The target is a cytoplasmic protein from Salmonella enterica.

Target sequence: MKIEYQEGGAESRLVITSGFLWWRKHIRLVDEILLRVPELRAVSEGFFIVTTTVSGFAADVLQAEMIVEGLGYKVMNAEMIHNSCMEADK

Starting binder sequence: SPPQPVVNLWRNILRLLARRVRSKGLRAFRRQAAGMRDQFVRQYVAAGGSEAEANRVFSELVDEVAREQ

This is the structural model for those sequences.
Amino acid sequence: MKIEYQEGGAESRLVITSGFLWWRKHIRLVDEILLRVPELRAVSEGFFIVTTTVSGFAADVLQAEMIVEGLGYKVMNAEMIHNSCMEADK
Amino acid sequence: SPPQPVVNLWRNILRLLARRVRSKGLRAFRRQAAGMRDQFVRQYVAAGGSEAEANRVFSELVDEVAREQ
Repeated sequence: MKIEYQEGGAESRLVITSGFLWWRKHIRLVDEILLRVPELRAVSEGFFIVTTTVSGFAADVLQAEMIVEGLGYKVMNAEMIHNSCMEADK
Repeated sequence: SPPQPVVNLWRNILRLLARRVRSKGLRAFRRQAAGMRDQFVRQYVAAGGSEAEANRVFSELVDEVAREQ
């Protein structure tokens, strides 16, 4: 299971990617996030590799990151410097 | 003191933000933290605090986390 934090303009994202054999663990994790931070939205896609994008305000997404790190998962930064330059101009 | 659990939660949220924007510097941290103020104020007031107190506490939290960087 791979988990990435992606900083965006108006919204941030937590992107969770799992292979098919881990789908129950993947679904359980996403459900836990949405239960504890109901302001977030999740969109799942994929067939043999499932990707769920959990999105919302940065504060809410950071709470989701705290939840997944508390469960023992590693969260990686996506290297998205391009969006940071646009945000800095505002 | 109430609402201390809200303060503790948000201290950790701001620490995580600082970690995620560390490469962009303190100005980026302060800008993004400022965007979160209204959400903190709502939670602080819902937990029994005053709005004026919430704004002061949030500013203190941001400064505290910034000094840790």

All structures and outcomes described here are computed predictions, and none has been measured.

The first candidate carries S23P, at a serine in the binder's first helix with no lasting target contact. It ties with the starting design by the score and is not kept. Proline finds no steady partner either, which may explain the tie.

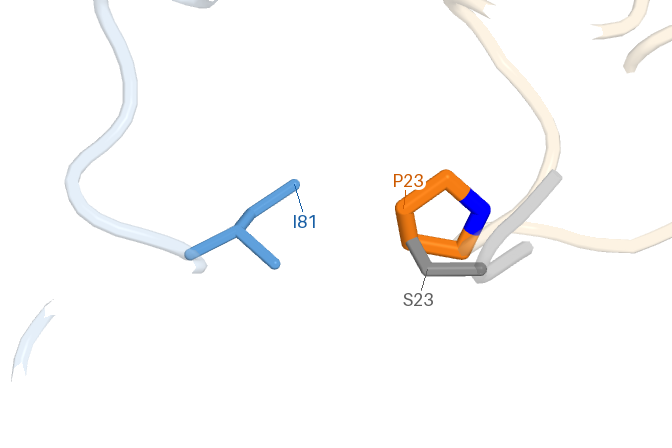
S23P near target Ile81, with the old side chain gray, the new one orange and the target blue. Each close-up shows one of several predicted models, with close polar atoms joined by dashes; a bond that most other predictions lack is treated as absent in the text.

Q32K replaces a second-helix glutamine that hydrogen-bonds to target Glu7. This candidate is superior by the score and becomes the best design so far. Lysine packs against Glu7, forms a salt bridge with it, and hydrogen-bonds to the backbone of target Gly8 and Gly9. Its charge and reach probably suit this acidic loop.

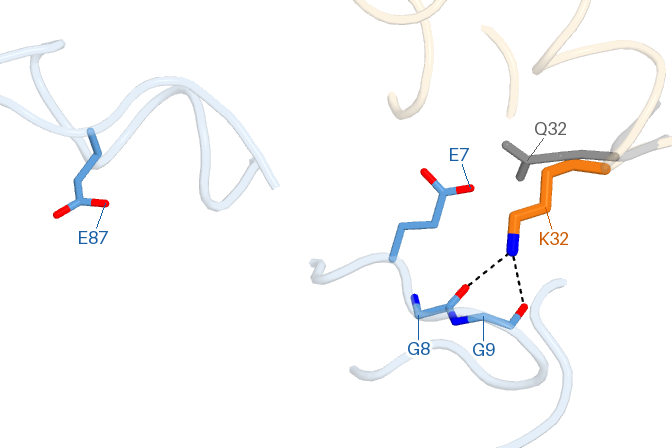
Q32K with target Glu7, Gly8, Gly9 and Glu87.

I13Y alters a first-helix isoleucine resting against target Leu62 and Gln63. The result is far inferior, and isoleucine stays. No reliable binding arrangement is predicted, perhaps because tyrosine is too bulky to fit against the target helix.

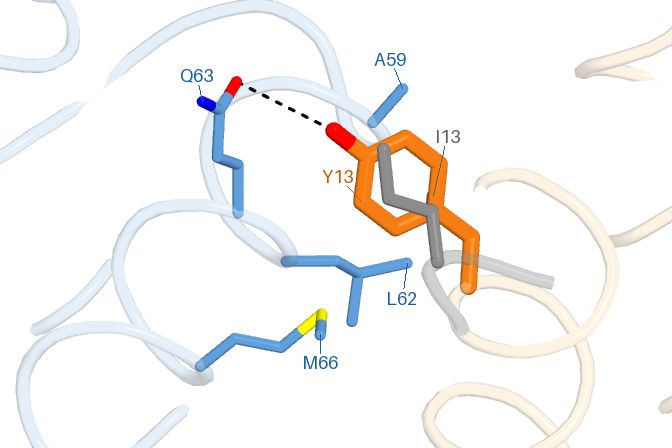
I13Y with target Ala59, Leu62, Gln63 and Met66.

In the second helix, M36L changes a methionine lying against target Ala58 and Ala59. By the score it is far inferior, and it is dropped. The binder cannot be placed with confidence. Branched leucine may be unable to follow a surface that flexible methionine fits.

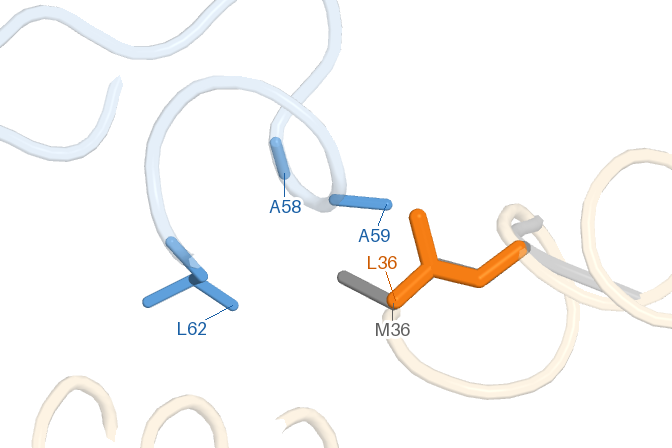
M36L laid onto the earlier design's pose, with target Ala58, Ala59 and Leu62.

V21I enlarges a first-helix valine that only grazes target Glu7. The candidate proves superior, and the edit is carried forward. Isoleucine now packs against Glu7, while binder Lys32 gives up its packing there but keeps the salt bridge. The added carbon plausibly closes a small gap.

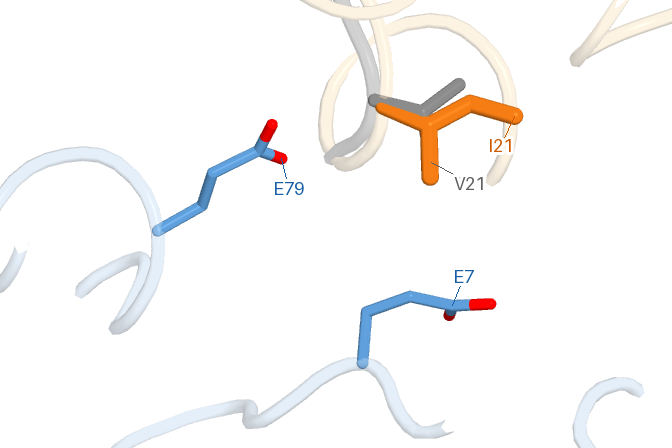
V21I with target Glu7 and Glu79.

N12V replaces a first-helix asparagine that leans on target Met66. The score marks it as far inferior, so asparagine remains. Valine still meets Met66, but binder Ile13 loses contact with target Gln63. A side chain branched so near the backbone may disturb how the helix sits.

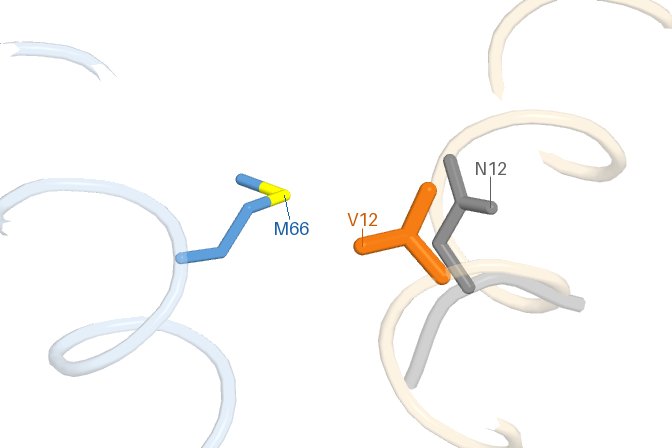
N12V with target Met66.

The next candidate combines I13L, L17I and I21M in the first helix, where Ile13 touches target Leu62 and Gln63, Leu17 touches Leu62, and Ile21 touches Glu7. It is far inferior to the best design so far and is discarded. No dependable complex emerges. Since all three positions stay hydrophobic, shape seems to matter, though no single edit can be blamed.

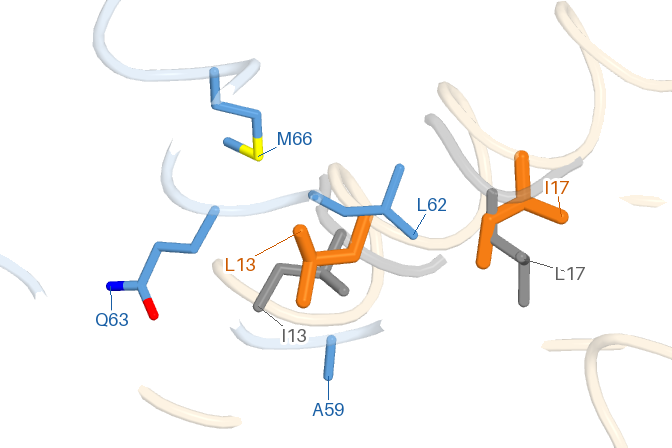
I13L and L17I with target Ala59, Leu62, Gln63 and Met66.

S23N returns to binder Ser23, which now brushes target Glu79. The score is essentially unchanged, and serine is retained. Asparagine only skims target Glu79, Asn83 and Lys90, apparently too lightly to matter.

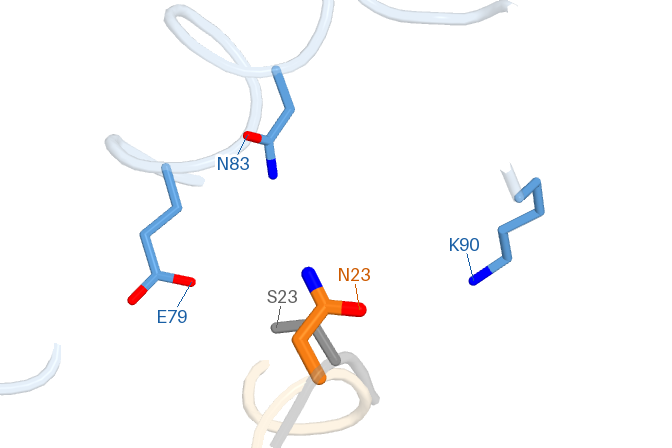
S23N with target Glu79, Asn83 and Lys90.

L9F puts an aromatic ring in place of a first-helix leucine that contacts target Met66. This is inferior by the score and is set aside. Phenylalanine lies against target Gln63 and Met66, while binder Ile13 gains packing with Met66 and binder Lys32 with target Glu7. These added contacts do not explain the decline.

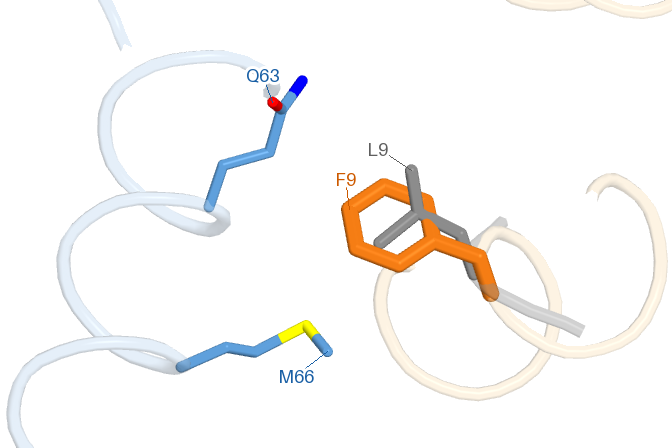
L9F with target Gln63 and Met66.

L9Y, L16Q and K24N come together in the first helix. Beforehand, Leu9 rests on target Met66, Leu16 on Leu62 and Glu65, and Lys24 just reaches Glu7. The combination comes out far inferior and is not adopted. Tyrosine packs and hydrogen-bonds with target Gln63, and asparagine grazes target His82. Glutamine keeps the leucine's partners, adds Met66 and hydrogen-bonds to target Glu65 and Glu69. Elsewhere on the binder, Asn12 loses Met66, Ile13 gains it, and Lys32 regains packing with Glu7. Burying a polar amide beside Leu62 could be costly, but the edits' effects cannot be separated.

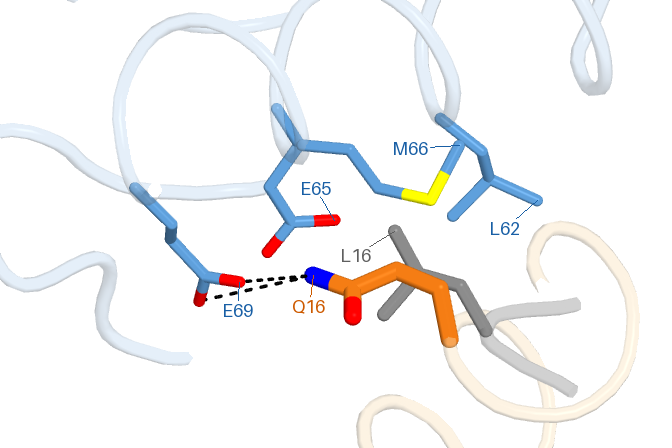
L16Q with target Leu62, Glu65, Met66 and Glu69.

I21H exchanges the binder isoleucine packed against target Glu7 for histidine. A far inferior score leaves isoleucine in place. Histidine hardly reaches Glu7, and binder Lys32 loses its hydrogen bonds to target Gly8 and Gly9. This suggests that the polar ring unsettles the neighboring hold on the loop.

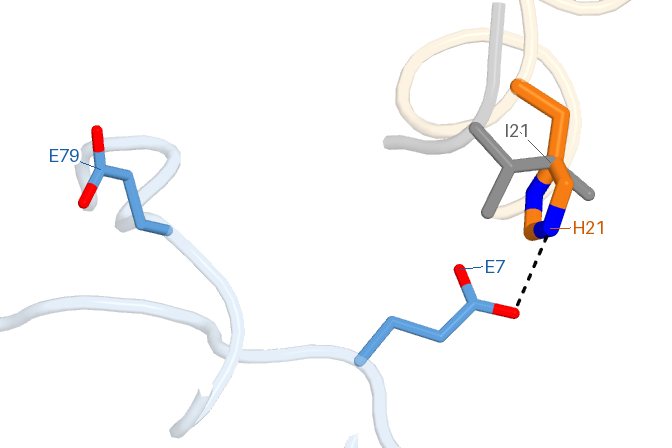
I21H with target Glu7 and Glu79.

K24D reverses the charge of a binder lysine in marginal contact with target Glu7. It is far inferior by the score, and lysine stays. Aspartate has no steady partner, and binder Ile21 no longer packs against Glu7. Repulsion between the carboxylates is a likely cause.

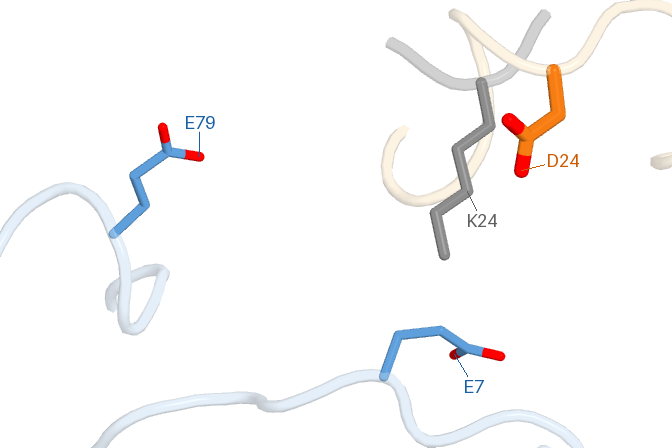
K24D with target Glu7 and Glu79.

Another candidate joins P3L, L9N and Q39K. Binder Pro3 has no lasting target contact, Leu9 lies on target Met66, and Gln39 in the second helix hydrogen-bonds to target Asp60. Superior by the score, it becomes the best design so far with all three edits. Leu3 remains unengaged, Asn9 hydrogen-bonds to target Gln63, and binder Ile13 loses its Gln63 packing. Lys39 forms salt bridges with target Glu39 and Asp60 and rests against target Phe57. Charge pairing may contribute, although this comparison does not isolate it.

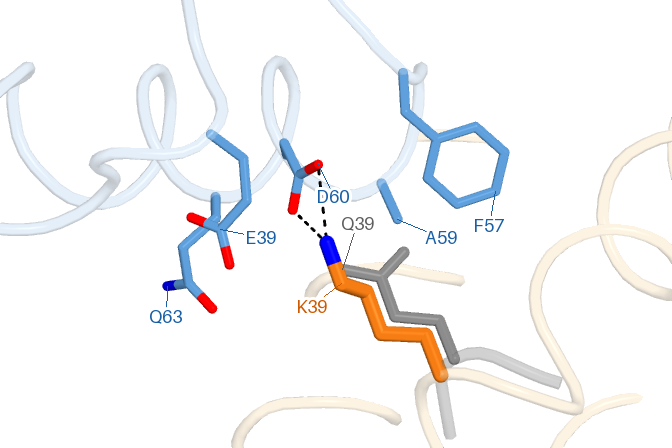
Q39K with target Glu39, Phe57, Ala59, Asp60 and Gln63.

N12P substitutes proline for the binder asparagine against target Met66. The outcome is far inferior, and the edit is dropped. Proline preserves that contact, so the cost may lie in the backbone: like valine, but more severely, it is poorly suited to the middle of a helix.

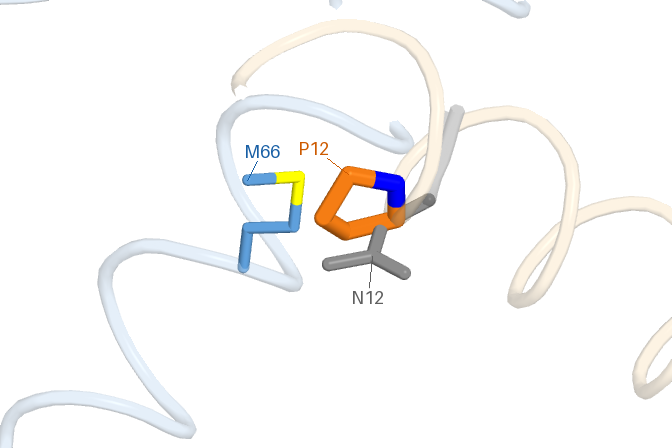
N12P with target Met66.

K39H replaces the binder lysine that pairs with target Glu39 and Asp60 and touches Phe57. By the score this is inferior, so lysine is kept. Histidine packs against target Phe57 and Ala59 but forms neither salt bridge, probably because it is shorter and mostly uncharged.

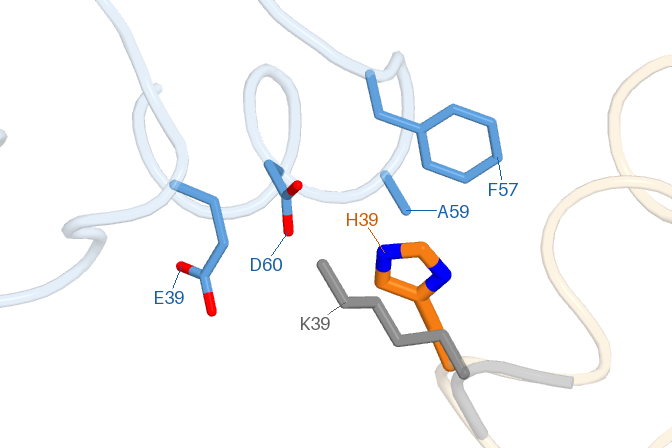
K39H with target Glu39, Phe57, Ala59 and Asp60.

N9L, S23K and K32F change three polar binder residues. Asn9 hydrogen-bonds to target Gln63, Ser23 by now does so to target Glu79, and Lys32 holds target Glu7, Gly8 and Gly9. The candidate is far inferior and is discarded. Its placement on the target is uncertain. Phenylalanine cannot supply the lysine's salt bridge or hydrogen bonds, but the other edits may share responsibility.

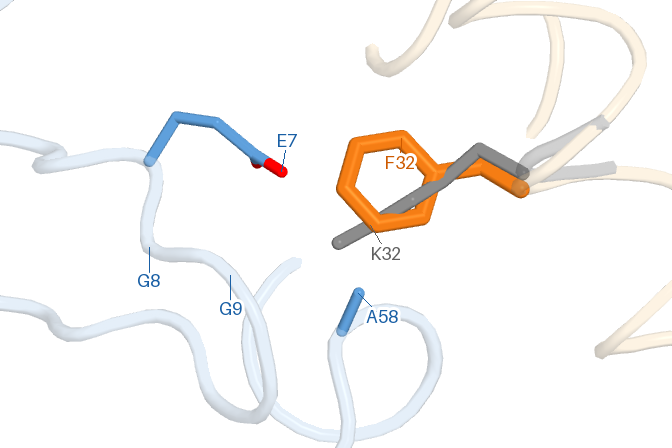
K32F laid onto the earlier design's pose, with target Glu7, Gly8, Gly9 and Ala58.

The best design overall carries P3L, L9N, V21I, Q32K and Q39K. It is far superior to the start by the score, and its interface is predicted with confidence.

Final binder sequence: SPLQPVVNNWRNILRLLARRIRSKGLRAFRRKAAGMRDKFVRQYVAAGGSEAEANRVFSELVDEVAREQ

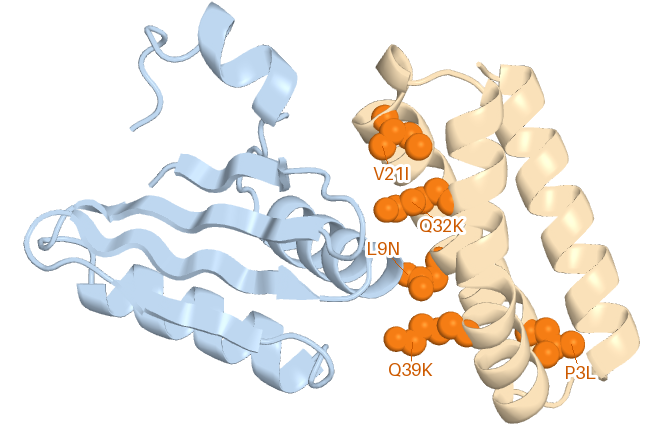
The final complex, with the target pale blue, the binder pale orange and side chains that differ from the start as orange spheres.

The predictions favor a closely fitted hydrophobic center bordered by positive charge. Binder Trp10, Ile13, Leu16, Leu17 and Met36 cover target Phe57, Ala58, Ala59, Leu62 and Met66. Around them, long basic side chains meet the target's acids: Lys32 at Glu7 and its loop, Lys39 at Glu39 and Asp60, and the unedited Arg20 at Glu65 and Glu69. Isoleucine is the preferred residue tried at binder position 21, and asparagine at 12. Binder Asn9 and Ser23 add hydrogen bonds, though position 23 tolerates substitution.

The predictions disfavor enlarging or reshaping the central side chains, even by a swap as mild as methionine to leucine. They also argue against valine or proline at binder position 12, histidine at 21 or 39, aspartate at 24, and phenylalanine at 9 despite its extra contacts.